The target is translation machinery-associated protein 22 from Rhizopus.

Target sequence: MVKDKSAKLEAKLEREIKKKMASRVIIKRNERNKRKCVTSIYGLDIFGVDLKKAAKMFANRFACGSSVAKNNQGQDEIVVQGDFSDELYQLILSNWPNVPEENIDKIEEKKKKKSES

Starting minibinder: SIIIKEYIEKINRMISMVKEIIIQFKLNPELTQGEKDSYIKTHKGLVKTSDELAEIFAKNGMFKDKELMKQYFRLELYLKLAQEVIDEDARNQ

In silico complex, binder last:
Amino acid sequence: MVKDKSAKLEAKLEREIKKKMASRVIIKRNERNKRKCVTSIYGLDIFGVDLKKAAKMFANRFACGSSVAKNNQGQDEIVVQGDFSDELYQLILSNWPNVPEENIDKIEEKKKKKSES
Amino acid sequence: SIIIKEYIEKINRMISMVKEIIIQFKLNPELTQGEKDSYIKTHKGLVKTSDELAEIFAKNGMFKDKELMKQYFRLELYLKLAQEVIDEDARNQ
Repeated sequence: MVKDKSAKLEAKLEREIKKKMASRVIIKRNERNKRKCVTSIYGLDIFGVDLKKAAKMFANRFACGSSVAKNNQGQDEIVVQGDFSDELYQLILSNWPNVPEENIDKIEEKKKKKSES
Repeated sequence: SIIIKEYIEKINRMISMVKEIIIQFKLNPELTQGEKDSYIKTHKGLVKTSDELAEIFAKNGMFKDKELMKQYFRLELYLKLAQEVIDEDARNQ
């Protein structure tokens, strides 16, 4: 009855929370060409981080371009001009203790050149 | 340690209280405004306590404990969800 509806809702909430806890902060190093690299951070907003404030902090800390942009899936991410994967990892841990270290991944993405057949 | 376990138990009690707030706002259509105000006050107090706990944990290096960090993060997610539910209810008035 009411107890049954409450139990169903609680199970749904736990499932949603478990899904969010498994969410990843992905620090992705993207090599644009042989001399240029950008570092993107996806998923910080899932952990309650204000992306515009974070981007400003990164820009000031690294003296570089840093802005919020949309990825190909229309999802917000922070794009930092430069190769800052390790520095961003440490800055996130020090500034947002609610982002678990185990949920942060550092990855490298290399895109195939379009000149290949 | 015993201190870490005590904080985890406190966090779990706070999560139970937050769950009750969410359940009441979503499942009780006869919730009076006085009852809503009481739940909103409770939620605000839980947010304040959560912020105080985070400050304690950060200052004392306690976030190195994986289970404490996990339960604190779980609490933050529930508090955020409850705020969304409260805000949605306010917009529908």

Every structure and every verdict on binding here is a computed prediction, and none has been tested at the bench.

We begin with K80N, in the binder's third helix, where Lys80 only grazes the target's Asp45 and Gly48. After this change, the binder is predicted to bind as before. Asn80 finds no steady partner, and the binder's Met69 slips off the target's Pro97. The lysine seems to contribute little. The starting design remains the parent, our best design so far.

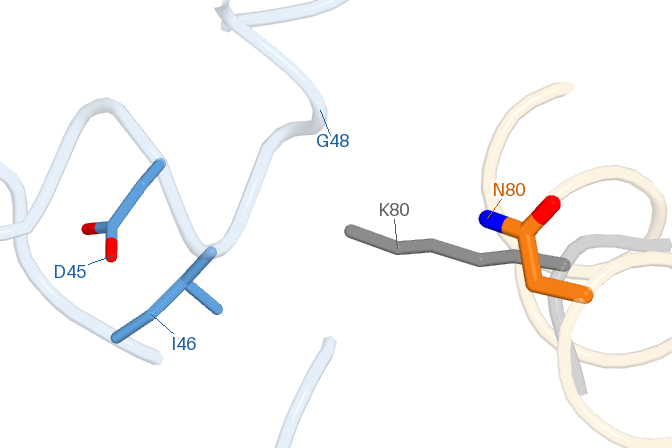
K80N near the target's Asp45, Ile46 and Gly48, with the old side chain gray, the new one orange and target residues blue. The close-ups each come from a single predicted structure, whose polar contacts are dashed; a bond that most other predictions lack is treated as absent in the text.

Next is R74Y, on the same helix. Arg74 forms a salt bridge with the target's Glu14 and rests against its Met21. This variant is predicted to lose affinity. It has no reliable pose, so we cannot read new contacts. Tyrosine lacks the positive charge, and its rigid ring may fit poorly where a flexible chain lay. We keep the arginine.

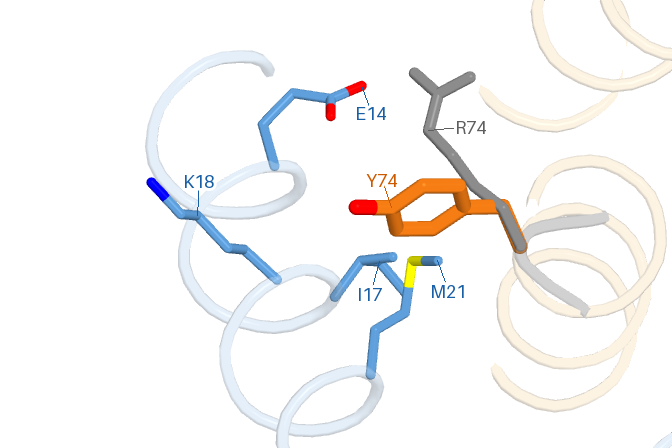
R74Y laid onto the parent's pose, beside the target's Glu14, Ile17, Lys18 and Met21.

K80E reverses the charge of the lysine that brushes the target's Asp45 and Gly48. The binder's modelled hold on the target is unchanged. Glu80 makes no lasting contact, while the binder's Met69 and Tyr72 let go of the target's Pro97 and Asn98, respectively. Positive, neutral and negative side chains fare alike here, so charge at 80 appears to matter little. The parent stays.

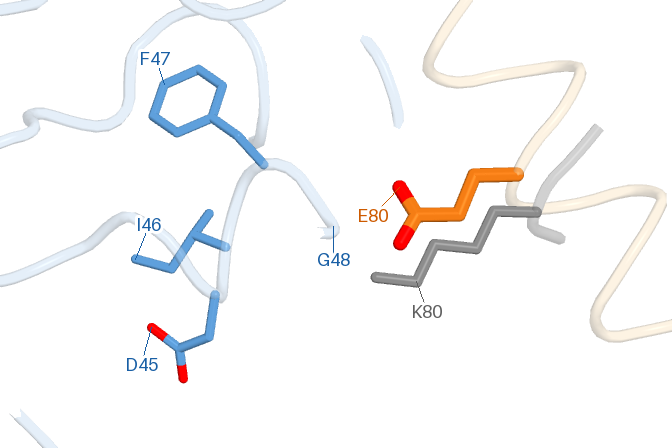
K80E beside the target's Asp45, Ile46, Phe47 and Gly48.

Y78F removes a hydroxyl from the third helix, where Tyr78 hydrogen-bonds to the target's Glu14 and packs against its Ile17. By the model's reckoning, this variant is as good a binder as the parent. Phe78 still meets Ile17, which suggests the hydrogen bond is dispensable. With nothing gained, tyrosine remains.

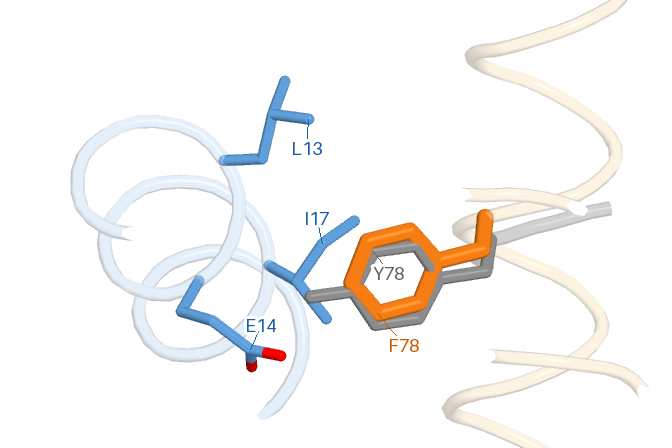
Y78F with the target's Leu13, Glu14 and Ile17.

The next step combines I22L and F73D. Ile22, in the first helix, touches the target's Leu13, and Phe73, in the third, sits against its Met21, Phe47 and Pro100. The pair is predicted to make a poorer binder. No trustworthy pose emerges. Pressing a charged aspartate into a greasy patch is the likelier culprit, since it must shed water without a compensating partner, but we cannot separate the two changes. Both are dropped.

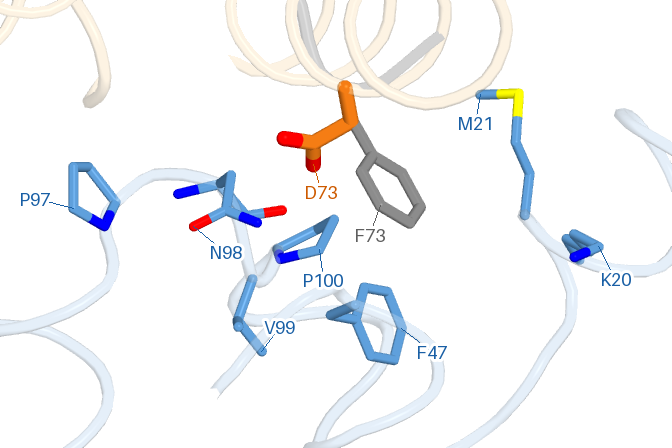
F73D laid onto the parent's pose, near target residues including Met21, Phe47 and Pro100.

Now consider E76F. Glu76, in the third helix, has no steady contact with the target. After this change, the binder is predicted to bind more tightly. Phe76 packs against the target's Phe47 and Gly48, although the binder's Met69 loses Pro97. The ring probably covers nonpolar surface that glutamate left unused, and glycine, having no side chain, lets it come close. This becomes the parent.

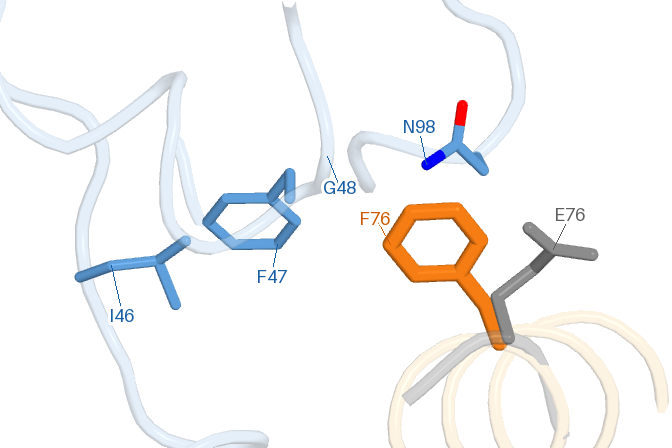
E76F with the target's Ile46, Phe47, Gly48 and Asn98.

K19L replaces a first-helix lysine that lies against the target's Glu10 and forms salt bridges with both Glu10 and Glu14. The variant is expected to keep the parent's affinity. Leu19 still touches Glu10, and the binder's Leu81 picks up the target's Leu13. Perhaps water already weakens those salt bridges, or the new packing offsets their loss. Lysine stays.

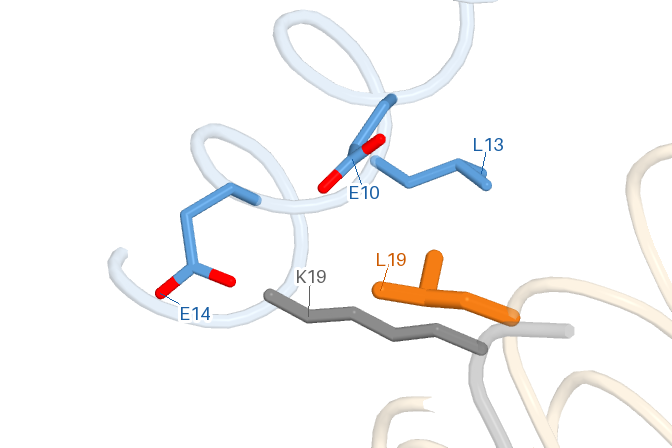
K19L facing the target's Glu10, Leu13 and Glu14.

We turn to M69R, in the third helix. In this parent, Met69 leans on the target's Asn98 and Pro100. With arginine, the binder's predicted hold is stronger. Arg69 keeps both contacts and adds a salt bridge to the target's Glu102. Its long stem can apparently stand in for methionine while the charged tip reaches the acid. We carry it forward.

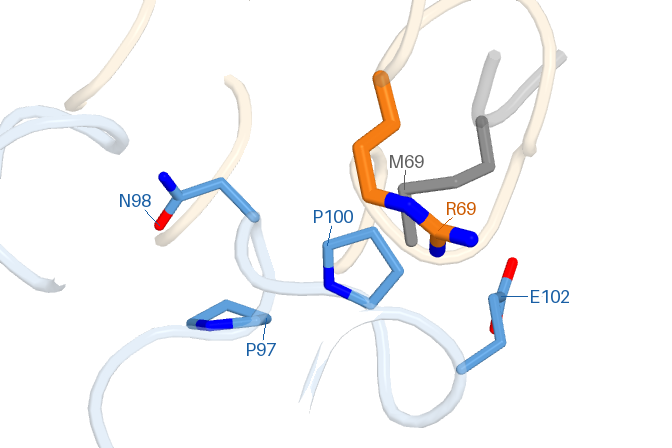
M69R with the target's Pro97, Asn98, Pro100 and Glu102.

D37E lengthens an acidic side chain in the second helix, one with no stable target contact. By the model's reckoning, the variant matches the parent. Glu37 finds no partner either, presumably because it is too far away. We leave Asp37 in place.

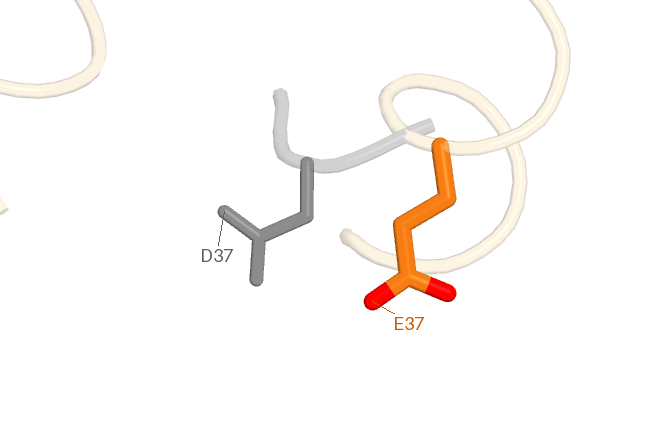
D37E, with no target residue close enough to draw.

Also in the second helix is A54Y. Ala54 makes no lasting contact with the target. Against the parent, this change is predicted to give a better binder. Tyr54 both packs against the target's Asn98 and hydrogen-bonds to it. The larger side chain seems to span a gap that alanine cannot, bringing this helix into the interface. It joins the parent.

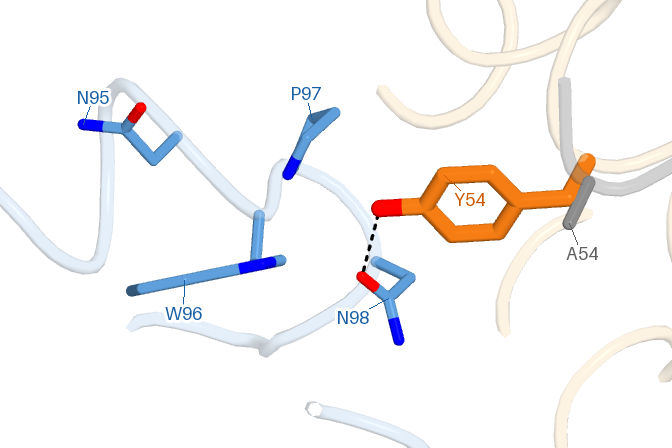
A54Y beside the target's Asn95, Trp96, Pro97 and Asn98.

F73L and L77F together move an aromatic ring one turn along the third helix. Phe73 currently touches the target's Met21, Ile46 and Phe47, while Leu77 touches its Ile17, Lys20 and Met21. After the swap, the binder is expected to bind more tightly. Leu73 meets Met21, Phe47 and Pro100, and Phe77 keeps the old leucine's partners while adding Ile46 and Phe47. Around them, the binder's Arg69 gains a salt bridge to the target's Glu101, Arg74 reaches Ile17, and Tyr78 reaches Leu13. The pair probably fits the hydrophobic patch more closely, and unlike aspartate, leucine keeps position 73 nonpolar. Neither change can claim the credit alone, and both go forward.

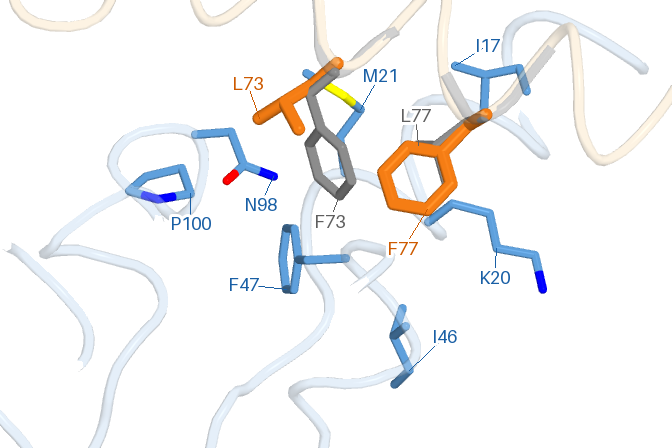
F73L and L77F among target residues including Ile17, Lys20, Met21, Ile46 and Phe47.

Back in the first helix, we pair I23K with L27M. Ile23 skims the target's Ser6 and Leu9, and Leu27 rests on its Lys5, Ser6 and Leu9. The variant is predicted to retain the parent's affinity. Met27 keeps the same partners, and Lys23 packs against Leu9 and forms a salt bridge with the target's Glu10. Meanwhile, the binder's Lys19 stops packing on Glu10 and its Leu81 leaves Glu16, so gains and losses may cancel. Neither change is kept.

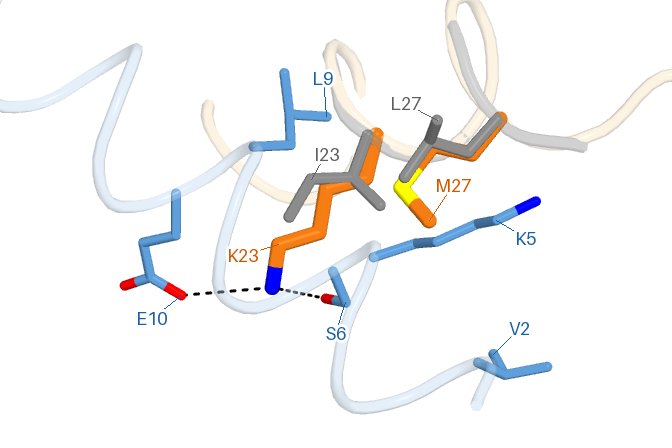
I23K and L27M near the target's Lys5, Ser6, Leu9 and Glu10.

L81N puts a polar side chain in place of a third-helix leucine that lies against the target's Glu16. The binder's computed hold is unchanged. Asn81 only brushes Leu13 and Glu16, and the binder's Arg74 and Tyr78 lose their packing on Ile17 and Leu13, respectively. These contacts seem to carry little weight. Leucine stays.

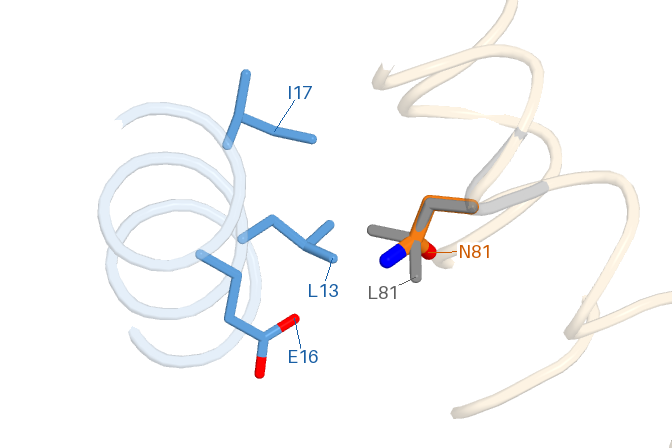
L81N with the target's Leu13, Glu16 and Ile17.

We revisit Y78F in the current parent, where Tyr78 packs against the target's Leu13, Glu14 and Ile17 and hydrogen-bonds to Glu14. The model rates the variant about level with the parent. Phe78 retains only Ile17, so once more the hydroxyl looks optional. The parent is unaltered.

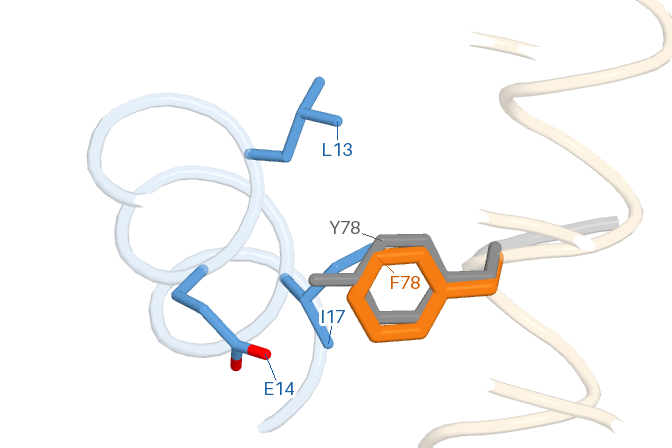
Y78F in the current parent, beside the target's Leu13, Glu14 and Ile17.

Next come R69Q and F76H together. Arg69 packs on the target's Asn98 and Pro100 and forms salt bridges with Glu101 and Glu102, while Phe76 covers its Phe47 and Gly48. The pair is predicted to leave binding much as it was. Gln69 touches Pro100 and hydrogen-bonds to the backbone of Pro97. His76 stays on Phe47 and hydrogen-bonds to the backbone of Ile46. The binder's Lys66 takes over the salt bridge to Glu102, though its Arg74, Phe77 and Tyr78 each give up some packing. The new polar contacts plausibly make up for the losses, so these positions may have more than one solution. We keep the parent.

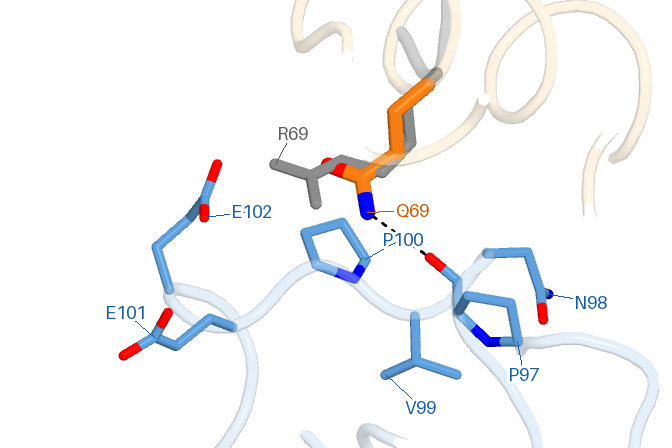
R69Q beside the target's Pro97, Asn98, Pro100, Glu101 and Glu102.

Y78H offers a smaller, polar ring in place of the tyrosine that meets the target's Leu13, Glu14 and Ile17 and hydrogen-bonds to Glu14. After this change, the binder is expected to bind as before. His78 touches only Ile17, the contact shared by all three rings tried here, which may be all this position needs. Tyrosine remains.

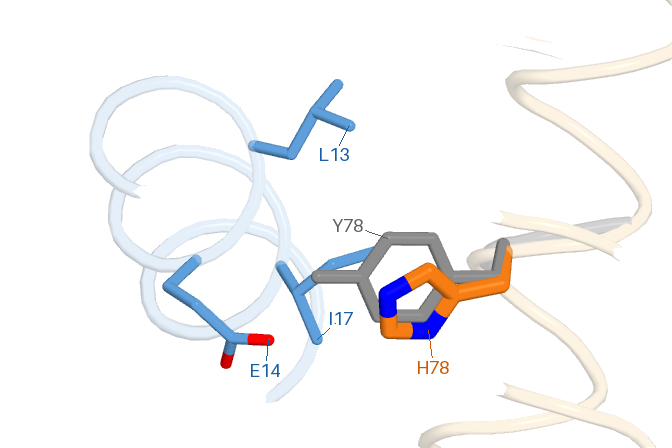
Y78H with the target's Leu13, Glu14 and Ile17.

The best design overall carries A54Y, M69R, F73L, E76F and L77F. It is predicted to bind far better than the starting design, and its interface is modelled with confidence.

Final sequence: SIIIKEYIEKINRMISMVKEIIIQFKLNPELTQGEKDSYIKTHKGLVKTSDELYEIFAKNGMFKDKELRKQYLRLFFYLKLAQEVIDEDARNQ

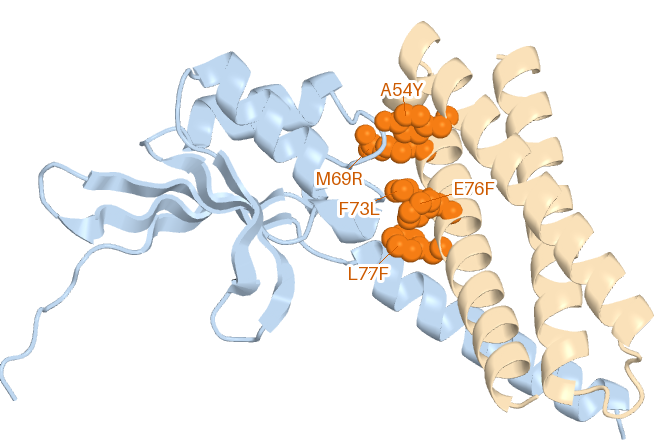
The final complex, with the target pale blue, the binder pale orange and the side chains that differ from the start as orange spheres.

So what does this target want? The predictions favor nonpolar cover for its Ile17, Met21, Ile46, Phe47 and Pro100, supplied by the binder's third helix, with leucine at 73 and phenylalanine at 77 as a pair. They favor a ring at binder position 76 against the target's Phe47, and tyrosine at 54 reaching Asn98. Beside that patch, they favor arginine at 74 for the target's Glu14, and arginine at 69 for Glu101 and Glu102, although glutamine at 69 with histidine at 76 does about as well.

The binder's first helix lays Ile22, Lys26 and Leu27 along the target's Leu9 and Leu13. Binder positions 19, 23, 27, 37, 80 and 81 tolerate the changes tried, and 78 accepts any of three rings. The predictions argue against trading Arg74 for tyrosine and, less firmly because it came with a second change, against putting an acid at 73, in the middle of the hydrophobic patch.